# Mutating a helical minibinder against a phage transglycosylase SLT domain protein

The binder covered a surface made of the target's N-terminal helix, a short helix further along the chain, and the loops around them. Hydrophobic side chains lay there among serines, arginines and acidic residues. The target was a transglycosylase SLT domain-containing protein from an uncultured Caudovirales phage, and the binder was a 65-residue miniprotein with three helices.

Target sequence: MLEKLLLLLAPTYVEQEKKVEITAVRQYVREQYSATQWKCIDELWQRESSWRTRNKPWRARNESSGAYGIPQALPASKMVSHGVDFTTNPITQVRWGMDYITKRYNTPCEALAFHNRKGWY

Starting binder: MPLTDEELAALGAEYADAESYREMLEVIRRHARDLPRAAETEDGRELLYIMVEDLAYQREREAAQ

Here is the predicted structure of the unmutated complex.
């Protein structure tokens, strides 16, 4: 099964990066929140992914769990609800992450508090 | 003919709802006819690659239980 899927992908796979600056992504998120809540989501995602890695921007992967991207979605495919380009588009990733935080924790500071207690969110 | 964004999103959503390695494989199996069409676009190839990685991680998590 997996071998067939990998063979299907191998000749056509091209890894690409969306050219979006980290400052633009962080500013987009900051504009959605009060200063207090912004500080909380910034701290949370600094801990989760550092927002962007040098070698694979927007593709941060936790090697033990498989959590993916800026918000560390698990599994990564959950982000597809916010766009099929979630794998490479940081705006799609943060839009999903903000919705996830709202639905599960109501606010970023509550999500950060949970993360401080449990080590995950 | 490539899958549309809506068809790709539907495939990904069904896969994301799977709660086990076996369920993830079943979703891939049910959509096997459409996988070549999904691979015709960059977004589709990226989604499929993520699904393969998610499947591998799920297998490892279950093996550790």

All structures and binding changes described here came from computation, and none was checked by experiment. In each round a script mutated the current lead, meaning the best design so far, and the variant took over only if it scored above that lead.

## Round 1: V52Q

V52Q left predicted affinity about unchanged and was not kept. Val52, in the binder's third helix, had rested against Leu2, Leu5 and Leu6 of the target's N-terminal helix. Glutamine met target Leu6 and Leu7 instead, while contacts from the binder's second helix also shifted. This patch seemed adaptable enough to accept a polar residue.

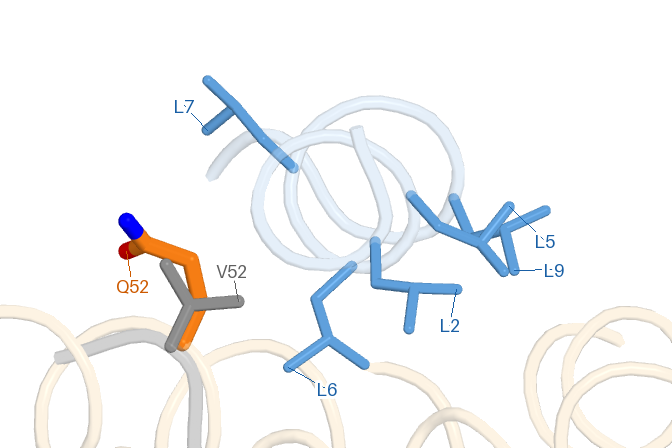
V52Q near target Leu2, Leu5, Leu6 and Leu7, with the old side chain gray, the new one orange and target residues blue. Here and below, any dashes link polar atoms that lie close in one sampled model; the text follows the consensus of the predictions, so the two can differ.

## Round 2: E46M

E46M scored about level with the starting design, which stayed the lead. Glu46, also in the third helix, had formed a salt bridge with target Arg59 and touched target Thr87. Methionine kept only the Thr87 contact, suggesting that the salt bridge was dispensable in this design.

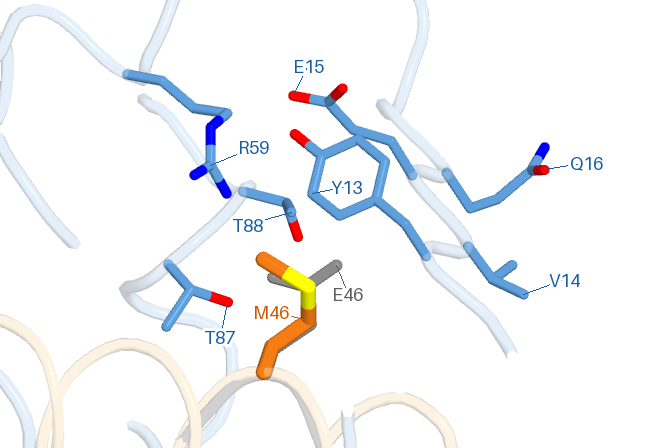
E46M with target Tyr13, Arg59 and Thr87.

## Round 3: E46I

E46I was predicted to weaken binding. The variant could not be placed reliably on the target, so its contacts were unknown. Since methionine had been tolerated, lost charge alone was an unlikely cause. Isoleucine branches close to the backbone and may have fitted less easily than either flexible side chain.

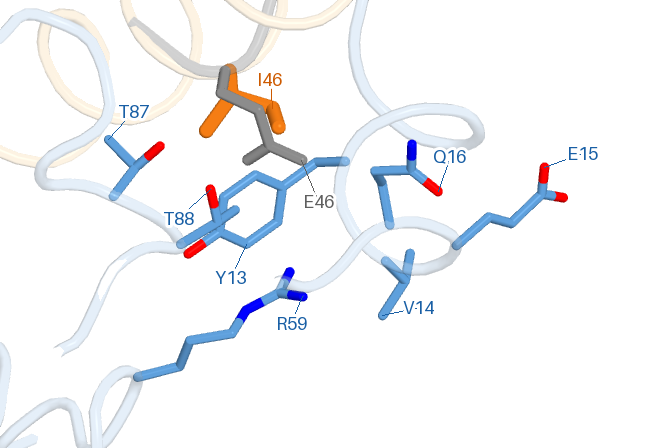
E46I beside target Tyr13, Arg59 and Thr87.

## Round 4: E53R

With E53R, predicted affinity decreased. Binder Glu53 had lain against target Arg61 and formed a salt bridge with it. No dependable model of the new complex emerged, but the mutation probably replaced that attraction with repulsion between two arginines.

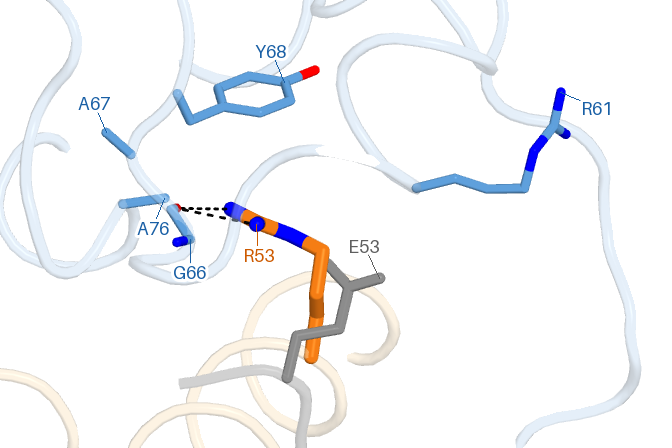
E53R near target Arg61, Tyr68 and Ala76.

## Round 5: D43H

D43H was superior by the score and became the current lead. Both residues touched target Val84 from the binder's third helix, and binder Arg45 lost its contacts with target Thr12, so the contacts did not explain the gain. Removing a negative charge near target Asp85 may have helped.

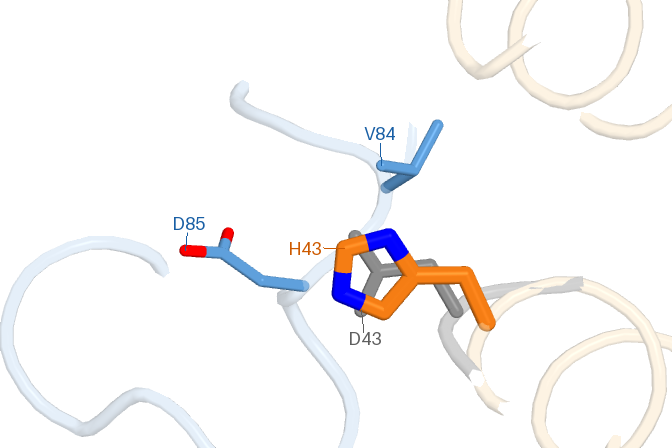
D43H next to target Val84 and Asp85.

## Round 6: Y57K

Y57K scored below the current lead. Tyr57, late in the third helix, had spread across target Arg61, Glu63, Ser65 and Gly66. Lysine still reached this loop and hydrogen-bonded to the Glu63 backbone, but it missed Arg61, and binder Asp54 no longer rested against target Ala76. A slender chain probably covered the loop less well than a flat ring.

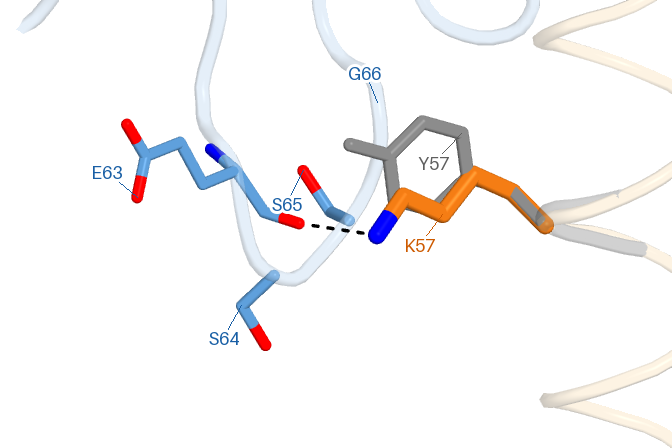
Y57K with target Glu63 through Gly66, the old binder superposed on the new pose.

## Round 7: A9I/A13V/E53Q

A9I/A13V/E53Q was predicted to strengthen binding greatly, and all three mutations were carried forward. The two alanines in the binder's first helix had only grazed the target, Ala9 at Val80 and Val84, and Ala13 at Val80. Ile9 now sat against target Val84, and Val13 against target Ser81. Gln53 replaced the salt bridge to target Arg61 with a hydrogen bond.

Nearby, binder Leu47 reached target Val80, and binder Glu46 traded its Arg59 salt bridge for a hydrogen bond to target Thr87. Larger hydrophobic side chains plausibly filled space the alanines had left empty, although no mutation could be credited individually.

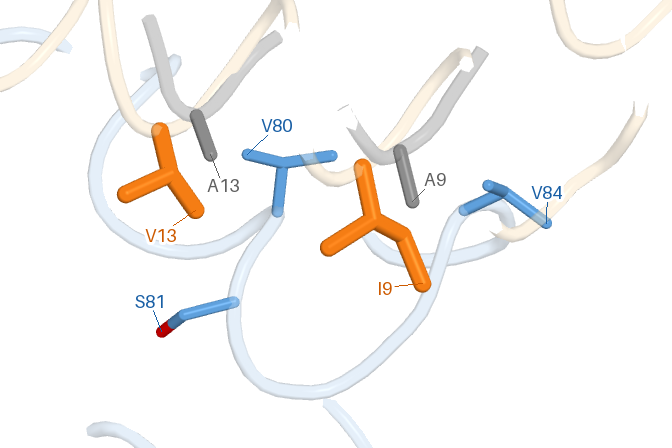
A9I and A13V facing target Val80, Ser81 and Val84.

## Round 8: Y57V

Predicted affinity decreased sharply with Y57V. In the current lead, the tyrosine hydrogen-bonded to target Glu63 and covered the loop from there to Gly66. Valine reached only Ser65, and binder Ala16 lost its backbone hydrogen bond to target Lys78. The side chain was apparently too short to span the loop.

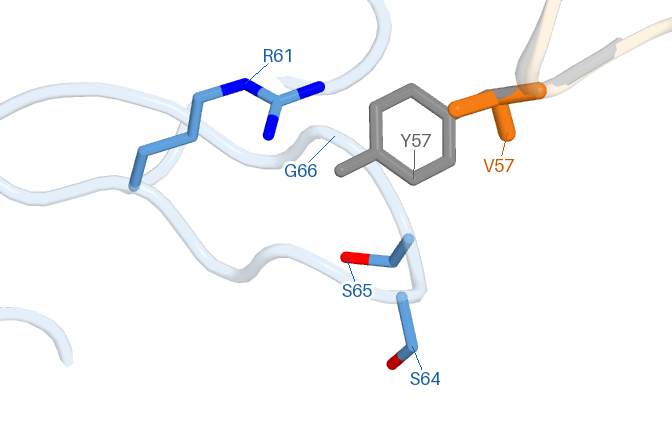
Y57V near target Ser64, Ser65 and Gly66, the old binder overlaid on the new pose.

## Round 9: Y57L

Y57L was also far inferior by the score. Leucine merely brushed the target loop and could not replace the hydrogen bond to Glu63. Binder Asp54 also lost its hold on target Pro75 and the Ala76 backbone. Together with the lysine and valine results, this suggested that the site wanted both a broad ring and a polar tip.

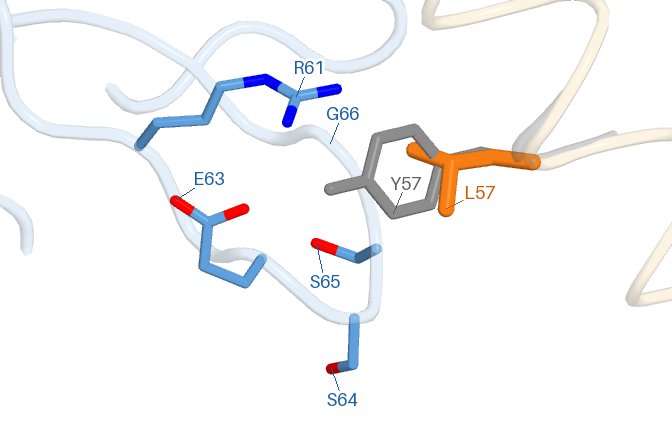
Y57L with target Arg61 and Glu63 through Gly66, the old binder fitted to the new pose.

## Round 10: I50N

I50N was predicted to weaken binding severely. Ile50, midway along the third helix, had nestled among target Ala76, Ser77, Phe86 and Thr87. The variant's position on the target was uncertain, but a polar amide was probably a poor match for this largely hydrophobic pocket.

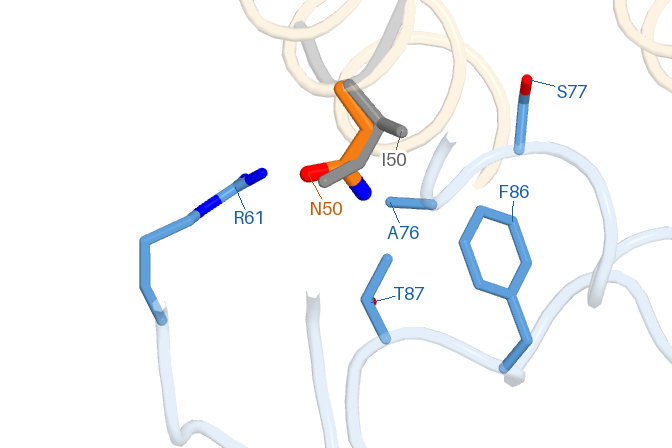
I50N among target Ala76, Ser77, Phe86 and Thr87, the variant placed in the earlier design's pose.

## Round 11: D5E/L8T/I50F

D5E/L8T/I50F scored far below the current lead. Glu5 and Thr8, in the first helix, touched target Val84 as their predecessors had. Phe50 added contacts with target Arg61 and Tyr68 but lost Ser77, and binder Asp54 stopped resting against target Ala76. The ring may have been too bulky, though the smaller, more polar Thr8 could also have been costly.

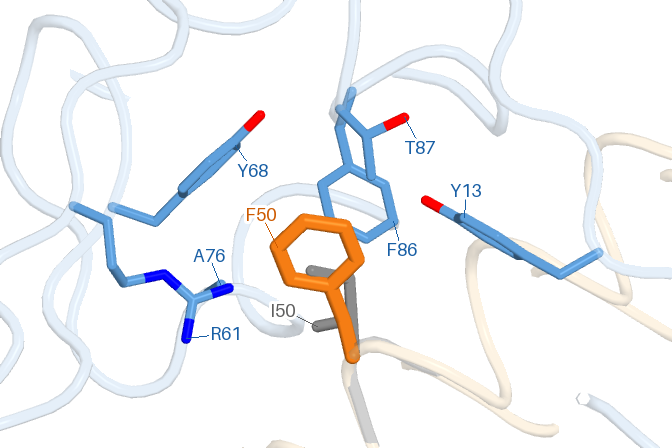
I50F with target Arg61, Tyr68, Ala76 and Phe86, the old binder superposed on the new pose.

## Round 12: Y15M/A16E/E46L

Y15M/A16E/E46L brought a large decrease in predicted affinity, and no trustworthy pose was found. Binder Tyr15 had only skimmed target Ser77, whereas Ala16 sat against target Ser77 and Lys78 and made a backbone hydrogen bond to the latter. Glutamate may have crowded that close approach, and Leu46 could not retain the side-chain hydrogen bond to target Thr87. These effects could not be separated.

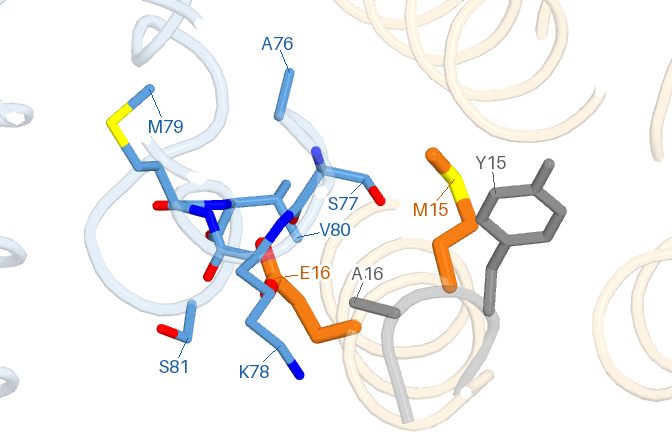
A16E and Y15M near target Ser77 and Lys78, the variant laid onto the earlier design's pose.

## Round 13: I9V/V13P/Y57L

I9V/V13P/Y57L was much inferior by the score, and its placement was unresolved. Valine shortened the side chain facing target Val84, and proline risked distorting the first helix opposite target Ser81. Y57L had already caused a large predicted loss alone, so little could be concluded about the other two.

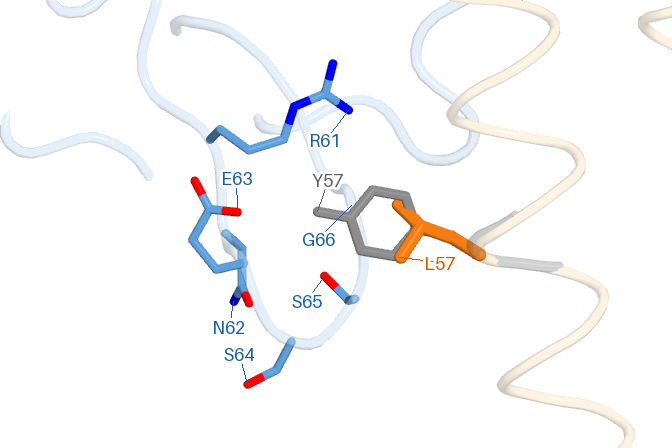
Y57L beside target Arg61 through Gly66, the variant shown in the earlier design's pose.

## Round 14: H43E/E46P/L47Y

H43E/E46P/L47Y was predicted to weaken binding substantially. Glu43 touched target Val84 and Asp85, bringing like charges together. Pro46 met target Tyr13 and Thr87 but lost the hydrogen bond to the latter, and proline tends to disrupt helices. Tyr47 kept leucine's contacts with target Val80 and Phe86. Charge repulsion, helix strain or added bulk could each have contributed.

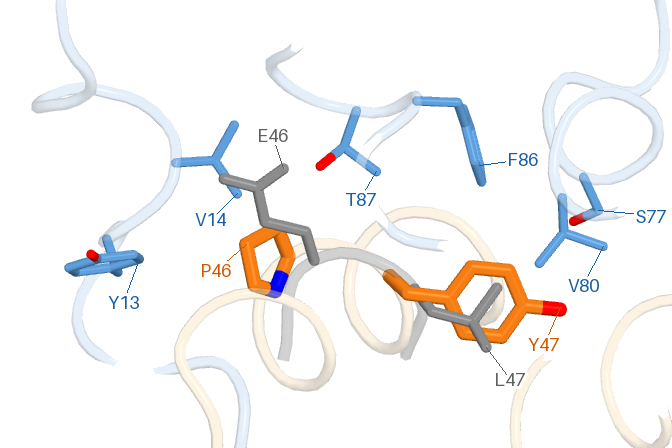
L47Y and E46P with target Tyr13, Val80, Phe86 and Thr87, the old binder overlaid on the new pose.

## Round 15: A16Y/E46N/Y57Q

A16Y/E46N/Y57Q scored well below the current lead, by a large margin, and gave no reliable complex. It put a big ring at the close contact with target Ser77 and Lys78, shortened the partner of target Thr87, and removed the ring covering the Glu63 loop. Earlier rounds made Y57Q a likely contributor, but it was not tested alone.

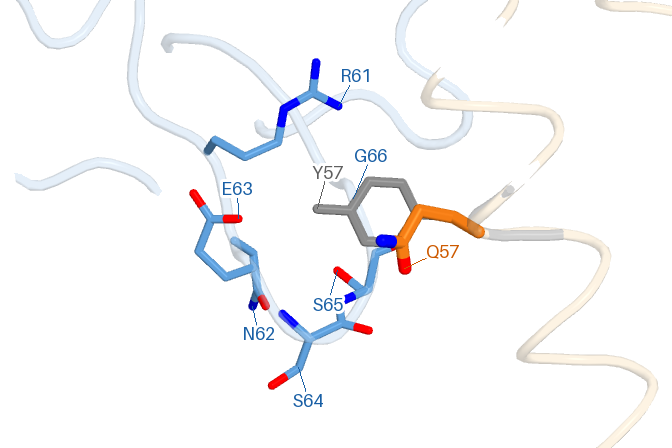
Y57Q near target Arg61 through Gly66, the variant placed in the earlier design's pose.

## Round 16: L55Y

L55Y increased predicted affinity and was carried forward. Neither leucine nor tyrosine at this third-helix position made a lasting contact with the target. Elsewhere, binder Leu25 met target Leu2, binder Glu46 met target Tyr13, and binder Arg59 formed a salt bridge with target Glu3. The benefit was probably indirect, perhaps through a small change in how the binder's helices sat together.

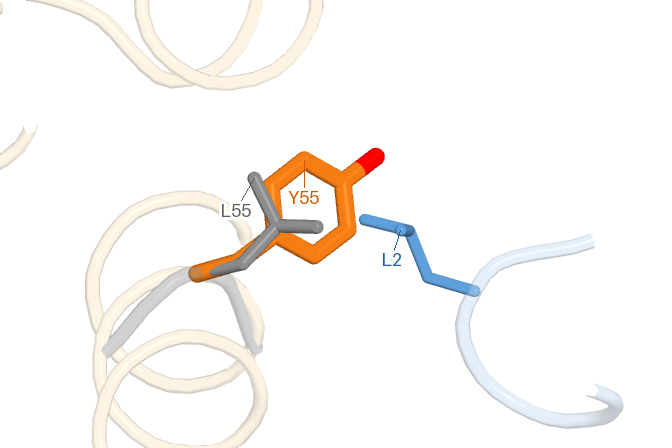
L55Y with target Leu2, the old binder superposed on the new pose.

## Round 17: E46I

Tried on the new lead, E46I was far inferior by the score. Binder Glu46 by now touched target Tyr13, hydrogen-bonded to Thr87 and again formed a salt bridge with target Arg59. Isoleucine stayed against Tyr13 and Thr87 but made neither polar interaction. Those losses probably mattered here, although methionine's earlier tolerance suggested that shape also played a part.

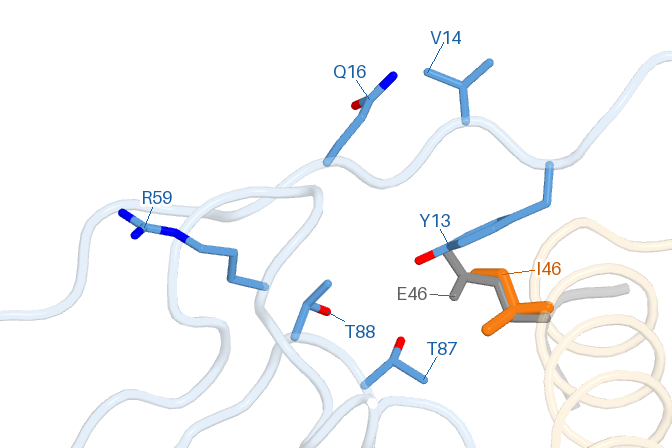
E46I with target Tyr13, Arg59 and Thr87.

## Round 18: R61Y

R61Y led to a steep decrease in predicted affinity. The binder's Arg61, near the end of the third helix, had hydrogen-bonded to the backbone of target Ser65 and leaned on target Leu74. The variant could not be positioned with confidence. A rigid ring presumably could not reproduce arginine's flexible reach to both partners.

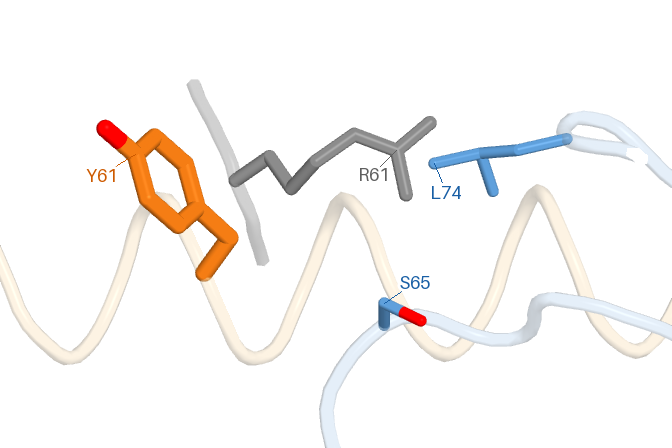
R61Y near target Ser65 and Leu74, the variant laid onto the earlier design's pose.

## Round 19: D54N

D54N was predicted to weaken binding drastically and left the binding mode uncertain. Binder Asp54 had tucked against target Pro75 and Ala76, hydrogen-bonding to the backbone of Ala76 and Ser77 and to the Ser77 side chain. These residues lay at the start of a target helix, where exposed backbone NH groups suit a carboxylate. Asparagine, though similar in size, removed the charge and turned one acceptor into a donor, probably breaking this arrangement.

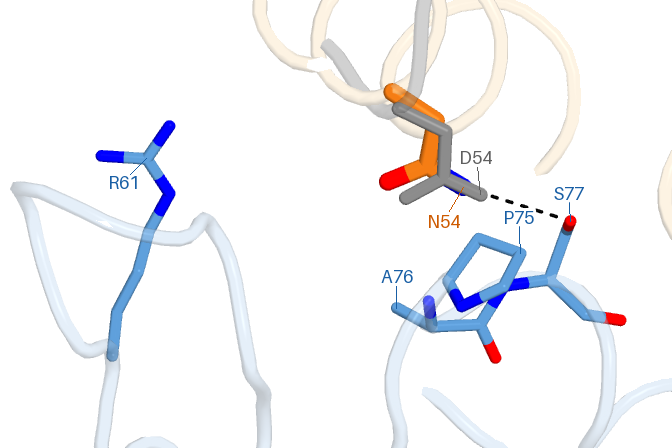
D54N with target Pro75, Ala76 and Ser77.

## The final design

The best design was the lead from round 16, carrying A9I/A13V/D43H/E53Q/L55Y. It scored far above the starting binder, and its interface was predicted with confidence.

Final binder: MPLTDEELIALGVEYADAESYREMLEVIRRHARDLPRAAETEHGRELLYIMVQDYAYQREREAAQ

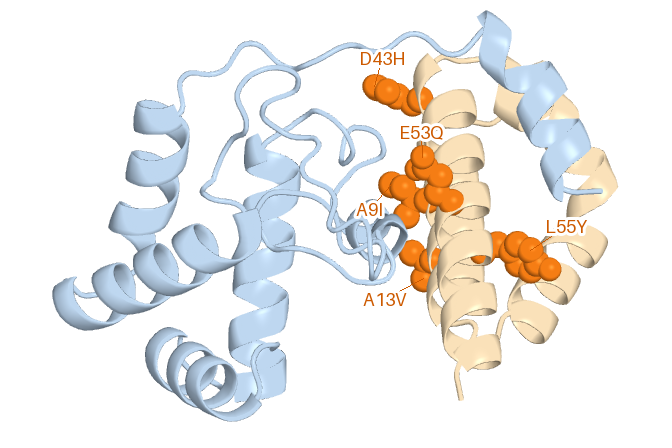
The whole final complex, with the target pale blue, the binder pale orange and side chains that differ from the start as orange spheres.

## What this target wants from a binder

The predictions favored four anchors on the binder's third helix. Position 50 suited a medium-sized hydrophobic residue, isoleucine, between target Ala76 and Phe86. Position 54 needed aspartate's carboxylate at target Ala76 and Ser77. Position 57 preferred tyrosine across the target's Glu63 to Gly66 loop, and position 61 preferred arginine reaching target Ser65 and Leu74.

Around these, the predictions favored histidine over aspartate at binder position 43, glutamate at 46, and tyrosine at 55, which seemed to act indirectly. Ile9 and Val13 against the target's Val80 to Val84 stretch were favored as a set with Gln53. Position 52 tolerated either valine or glutamine.

The changes to avoid, by the same predictions, were asparagine at 50 or 54, isoleucine at 46, arginine at 53 opposite the target's Arg61, tyrosine at 61, and loss of the ring at 57. Helix prolines, larger residues at 16 and phenylalanine at 50 appeared only in combinations that scored poorly, so the case against each was less certain.